Client: How does a nanobody grip a site where greasy helical side chains lie among acidic ones? My target is the pyrroloquinoline quinone biosynthesis protein PqqD from candidate division MSBL1, possibly just one domain of it.

Target: MELSKHAKVRMEKFGAVIFDTLKEDVFTTNEQGAEIVQLLQNGKSQREIIEELTNRYDENHDDIASDVNNFLDELAEKEILVGVE

Starting nanobody: QVQLVESGGGLVRPGGSLRLSCAASGSVSSTMIYGWYRQAPGKQRELVARIVSPSRIDYADSVKGRFTISRDNAKNAVYLQMNSLKPEDTAVYYCNAYYLFGGSEEYWGQGTQVTVSS

Co-folded model of the target and the binder:
Amino acid sequence: MELSKHAKVRMEKFGAVIFDTLKEDVFTTNEQGAEIVQLLQNGKSQREIIEELTNRYDENHDDIASDVNNFLDELAEKEILVGVE
Amino acid sequence: QVQLVESGGGLVRPGGSLRLSCAASGSVSSTMIYGWYRQAPGKQRELVARIVSPSRIDYADSVKGRFTISRDNAKNAVYLQMNSLKPEDTAVYYCNAYYLFGGSEEYWGQGTQVTVSS
């Protein structure tokens, strides 16, 4: 999975701003959602993202996995993320 | 969404204590980030306390050592224990929540008045 070539990302203090250059739509994230976007930009897999964020937030692994998967599903629905299974 | 309802505000003398409660309902997750904010007349809304994760809790400097935020995921409730209250703590207190990994959406209660006066 990877960010769409039409998704342009700007990191801000409040989160990430993602501009879809094809649809001319904007999606903004909170600060923690921006961490997922940054990991995607760095080529991390879904498993790697879940592992890193589980350690970062010291939360239950299954709860983090569920939250990450829900966020990635939202990005896929908006066509910001492609190649999602 | 998520609906938030605060309770527990009221009038208290300086040095007293209050416990604020926030009941969350709707599409709540176990990893929701909860916070308490306050706004005094003529001032900007400010963060009082926030639970980012079990190991990370943020407090405003002005309330450290006096206020304690906690949550009970079984009840979908968030609490603010306020001890050693001062007149400067007088404000409307708001419960806030957002998903740990989400868009820019945040949820707010309608607020509960806390008045600290002789």

Consultant: It has to cover nonpolar surface while leaving the polar groups with partners. At the start, binder F101 in CDR3 nestles among target I36, L53, Y57, I64, V68 and F71. The neighbouring backbone hydrogen-bonds to target N30, while CDR1 faces the target's acidic E59, D63 and D67. Numbering is sequential along each chain. Every structure and effect here comes from a prediction model, with nothing measured in a lab.

Client: What does I33F do in CDR1?

Consultant: It is predicted to be strongly deleterious. Binder I33 only grazes target Q32, and with phenylalanine the model cannot place the nanobody reliably. The ring may not fit, but there are no dependable contacts to confirm that.

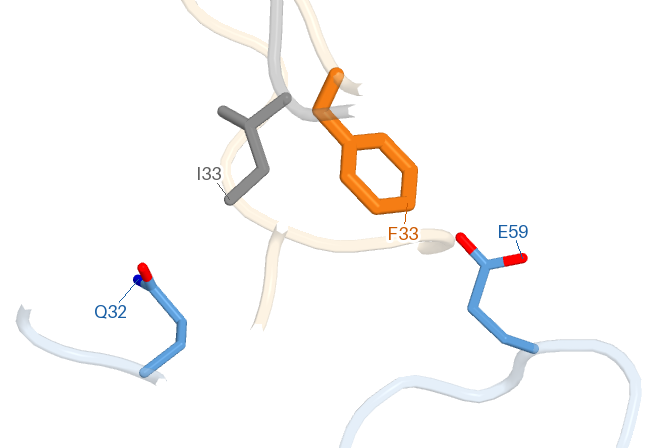
I33F is overlaid on the earlier pose near target Q32 and E59, with the old side chain gray, the new one orange and target residues blue. Here and below, any dashes link polar atoms that lie close in one sampled model; the text follows the consensus of the predictions, so the two can differ.

Client: And Y98E in CDR3?

Consultant: Computed binding goes up sharply, making this the current lead. The tyrosine merely brushes target N30 and Q32, whereas glutamate hydrogen-bonds to N30, and binder V52 gains contact with Q32. A carboxylate plausibly makes a better partner for the asparagine's amide.

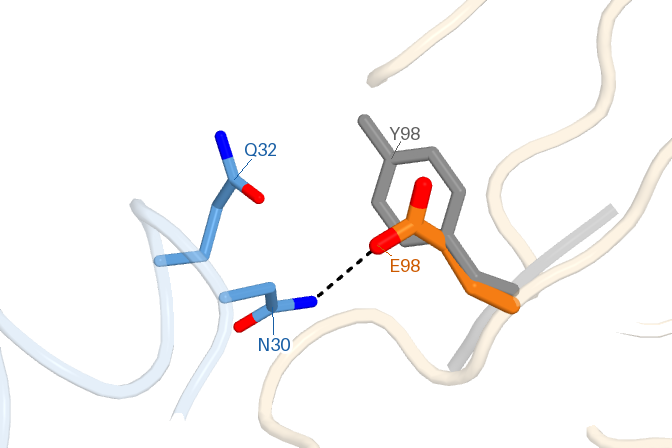
Y98E is shown with target N30 and Q32.

Client: What about T31I in CDR1?

Consultant: That is predicted to be damaging, so the lead stands. Threonine touches target E59 and hydrogen-bonds to D67. Isoleucine adds contact with D63 and I64 and bonds to D67 through its backbone. Binder S30 changes hydrogen-bond partners and L100 loses target Y57, so these shifts may offset the extra packing.

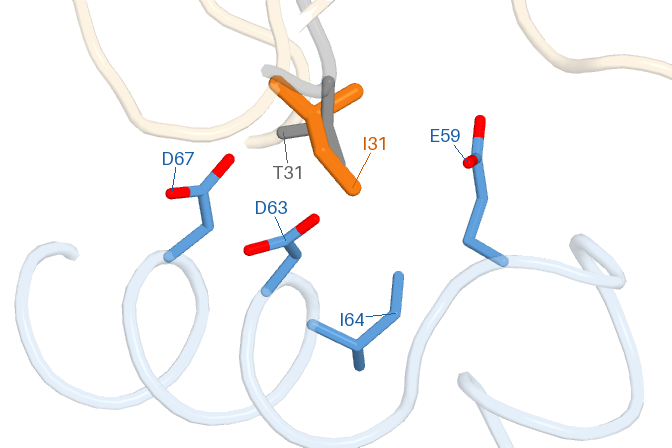
T31I appears beside target E59, D63, I64 and D67.

Client: How does L100F fare in CDR3?

Consultant: Computed binding falls steeply. Like leucine, the ring lies against target Q32 and Y57, and its backbone adds a bond to Q32. Yet binder V52 loses both residues and I33 loses Q32, suggesting that the ring displaces its neighbours.

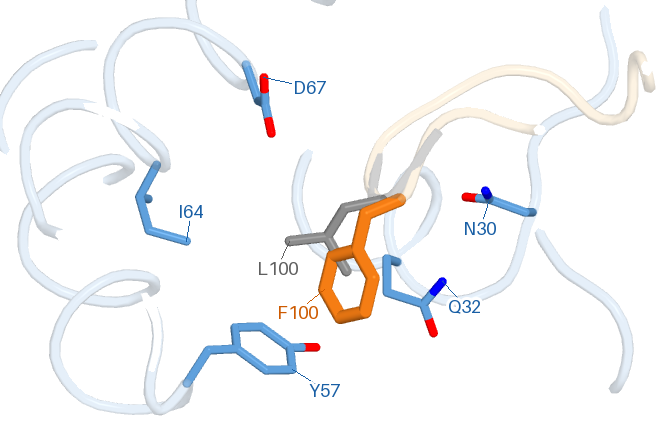
L100F is drawn with target N30, Q32, Y57, I64 and D67.

Client: What happens with G103Y, further along that loop?

Consultant: It is predicted to be neutral and is not kept. Glycine's backbone bond to target N30 gives way to contacts with T29, F71, E74 and L75, plus a hydrogen bond to the F71 backbone. The exchange seems roughly even.

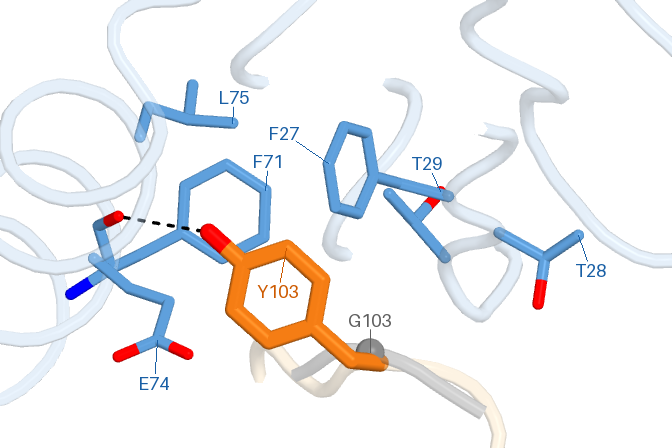
G103Y is shown with target F27, T28, T29, F71, E74 and L75.

Client: And Y99N+G102T together?

Consultant: The pair is predicted to be deleterious. Binder position 99 keeps its backbone bond to target N30, but position 102 loses its N30 bonds and only skims E74. Binder S104 also loses its bond to target T28. I suspect the glycine replacement, though this mutant cannot separate the two mutations.

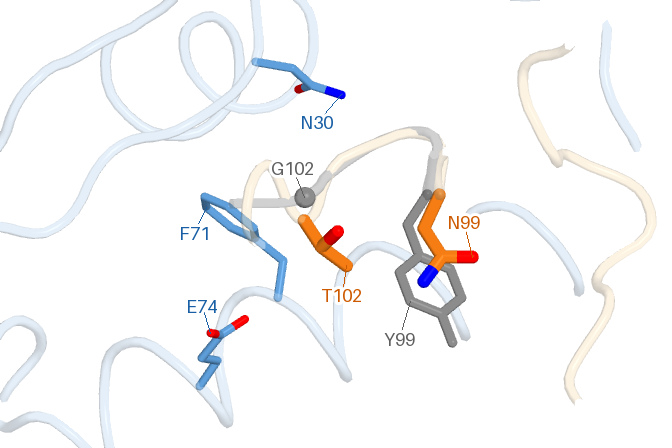
Y99N+G102T appears with target N30, F71 and E74.

Client: What does S104G do in CDR3?

Consultant: It is predicted to be beneficial and joins Y98E in the current lead. Serine's hydrogen bond to target T28 disappears, and glycine only brushes N30. The contacts do not explain the gain; perhaps glycine lets the loop settle more comfortably.

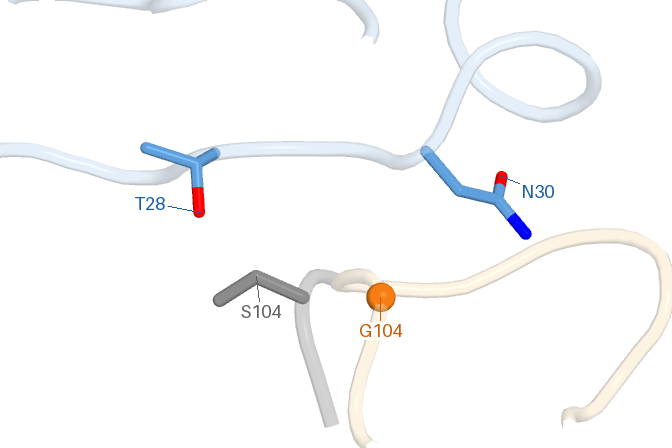
S104G is drawn beside target T28 and N30.

Client: What about Y99R?

Consultant: Computed binding stays about level, and the lead is unchanged. Either residue bonds to target N30 through its backbone, so the side chain probably matters little. CDR1 gains bonds to target S66 and D67 but loses contact with E59.

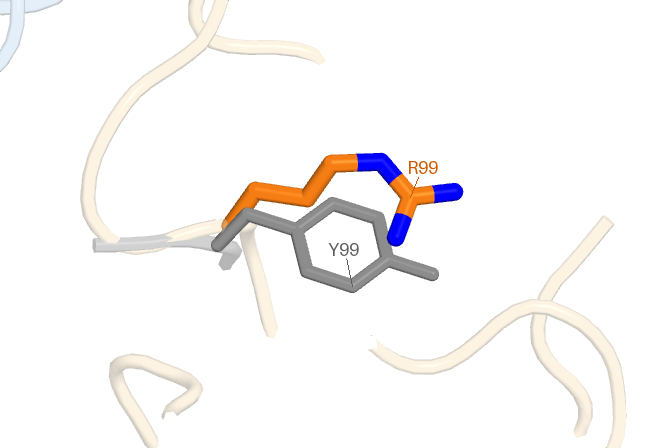
Y99R is shown, with no target residue near enough to draw.

Client: And T31I+G103T?

Consultant: This mutant is predicted to be advantageous and becomes the current lead. Binder I31 adds contact with target I64 and bonds to D67 through its backbone. T103 rests against target F27, where glycine only skimmed T28, T29 and N30. Binder S30 gains bonds to D67, and framework N73 gains one to E59. T31I alone is unfavorable in the earlier background, and G103T has no separate test, so neither earns individual credit.

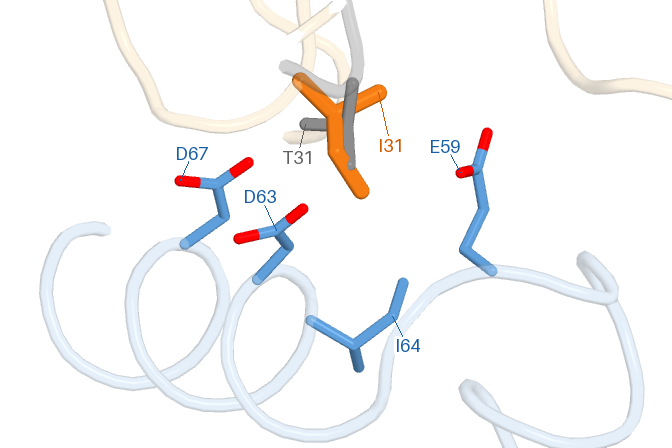
T31I is shown among target E59, D63, I64 and D67.

Client: What does R56D do in the binder's CDR2?

Consultant: The change is predicted to be tolerated, though it is not kept. Arginine forms a salt bridge with target E35 and leans on Y57, while aspartate makes no lasting contact. That bridge apparently adds little, as is common for ion pairs exposed to water.

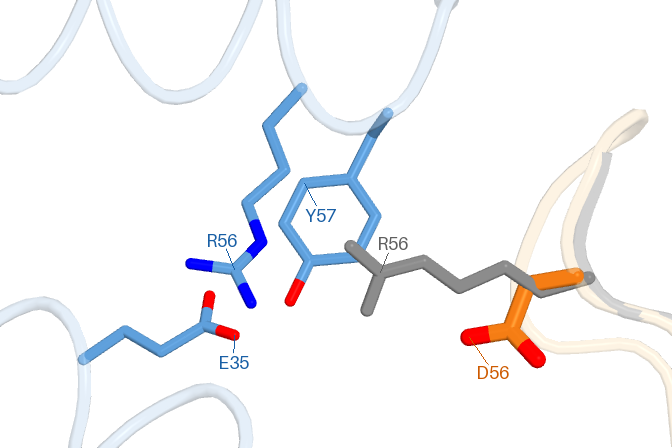
Binder R56D is drawn with the target's E35, R56 and Y57.

Client: How about I33P?

Consultant: Computed binding drops heavily. Isoleucine's light touch on target N30 and Q32 vanishes, as does binder E98's bond to N30. Since phenylalanine also fares badly here, I33 may support the surrounding loops more than it grips the target.

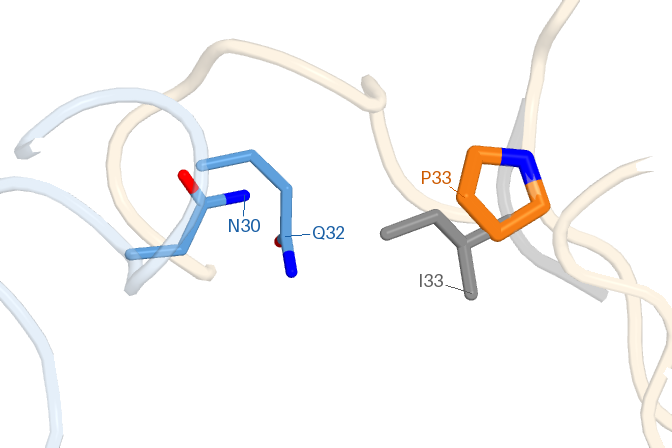
I33P appears near target N30 and Q32.

Client: And T103F?

Consultant: It is predicted to be very damaging. Threonine touches target F27, but phenylalanine ends up by E59 and I64, across the site, which suggests a different pose. Bulk alone is a doubtful explanation, because tyrosine is tolerated here in an earlier background.

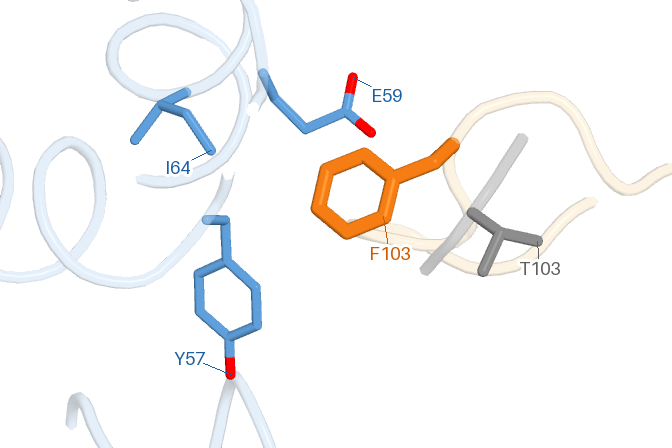
T103F is shown with target Y57, E59 and I64, the old binder overlaid on the new pose.

Client: What happens with G102R?

Consultant: A large loss in binding is predicted. Arginine gains a salt bridge to target E74 and keeps one bond to N30, but loses glycine's backbone-to-backbone bond with it. As with the mutant containing G102T, the close approach to N30 may depend on having no side chain.

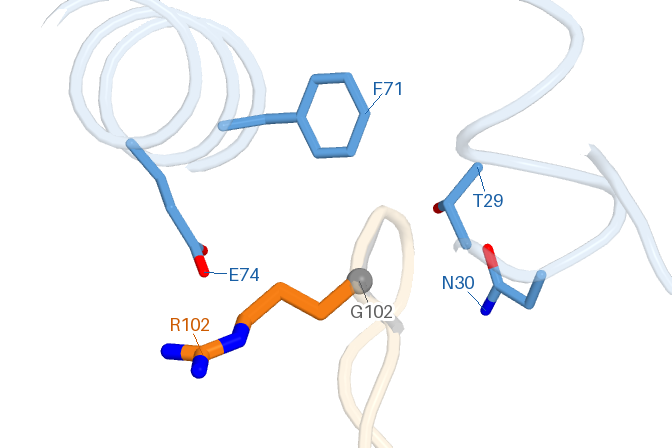
G102R is drawn with target T29, N30, F71 and E74.

Client: What about F101L?

Consultant: Computed binding goes down. Leucine keeps target Q32, I36, D67, V68 and F71 but no longer reaches L53, Y57 or I64. It is still hydrophobic, but probably too small to fill the pocket.

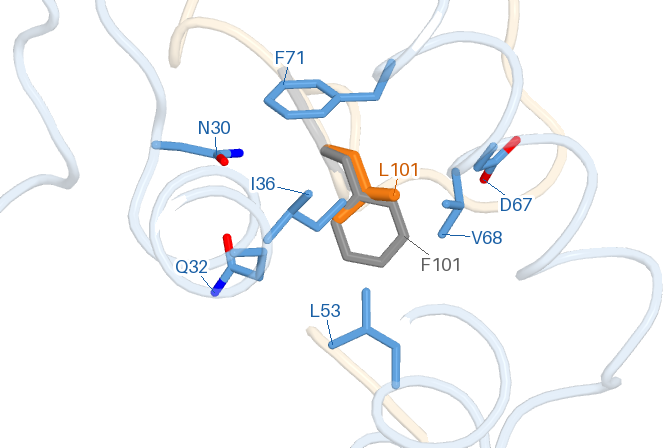
F101L appears among target N30, Q32, I36, L53, D67, V68 and F71.

Client: And S30I in CDR1?

Consultant: The prediction is strongly deleterious. Serine touches target D63 and bonds to D67 through both side chain and backbone. Isoleucine keeps only the D63 contact, likely leaving the D67 carboxylate short of partners.

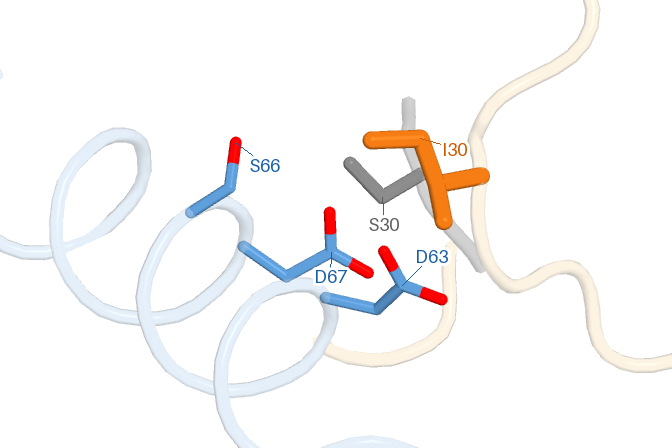
S30I is shown beside target D63, S66 and D67.

Client: What does I31K do?

Consultant: It is predicted to be damaging. Lysine forms salt bridges with target E59 and D63 but gives up I64, while binder S30 loses a bond to D67 and N73 loses its bond to E59. The new ion pairs apparently cannot repay those losses.

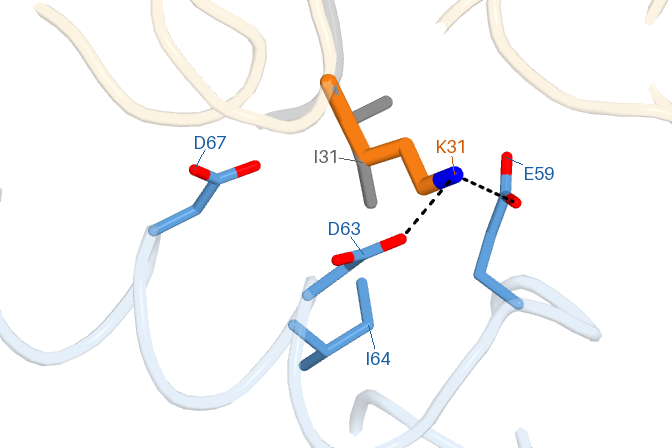
I31K is drawn with target E59, D63, I64 and D67.

Client: And I31F?

Consultant: Computed binding declines, so isoleucine stays. The ring keeps the same target partners, E59, D63, I64 and D67, but binder F101 loses I64 and N73 loses E59. The larger side chain may crowd those contacts out.

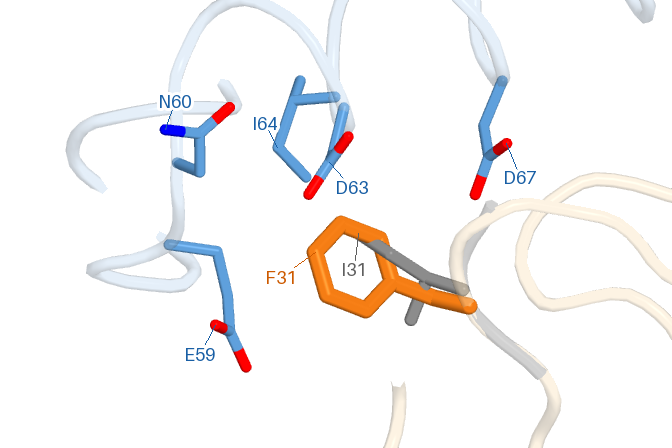
I31F appears with target E59, N60, D63, I64 and D67.

Client: Which design comes out best overall?

Consultant: The one carrying T31I+Y98E+G103T+S104G. Its predicted binding is far better than the start's, and its interface is modelled with confidence.

Final nanobody: QVQLVESGGGLVRPGGSLRLSCAASGSVSSIMIYGWYRQAPGKQRELVARIVSPSRIDYADSVKGRFTISRDNAKNAVYLQMNSLKPEDTAVYYCNAEYLFGTGEEYWGQGTQVTVSS

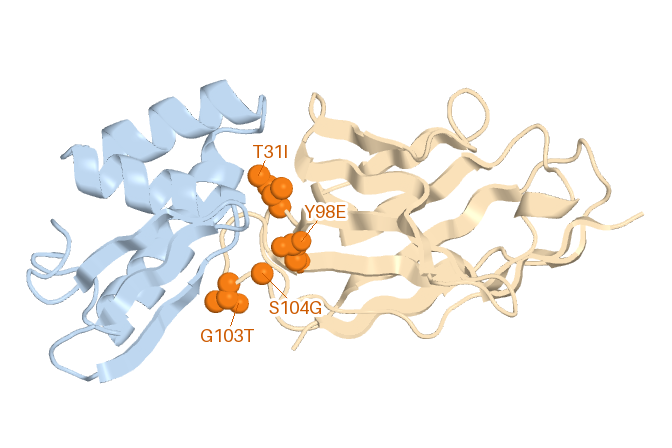
The whole final complex has the target in pale blue and the binder in pale orange, with side chains that differ from the start as orange spheres.

Client: So what does this target want from a binder?

Consultant: The predictions favor an aromatic anchor at binder position 101, filling the pocket lined by target I36, L53, Y57, I64, V68 and F71. Around it, they favor hydrogen bonds to target N30, from glutamate at 98 and from the backbones of 99, 100 and glycine 102. Leucine suits 100, isoleucine suits 33 and glycine suits 104.

Along the acidic stretch, they favor a small hydrogen-bond donor, serine, at binder position 30, facing target D67. Isoleucine at 31 reaches target I64, though its advantage appears only alongside T103 and G104. Binder positions 56 and 99 look more forgiving.

They disfavor phenylalanine at binder positions 31, 33, 100 and 103, proline at 33, isoleucine at 30 and a smaller anchor at 101. Nor do they reward lysine at 31 or arginine at 102, where salt bridges come at the cost of existing packing or hydrogen bonds.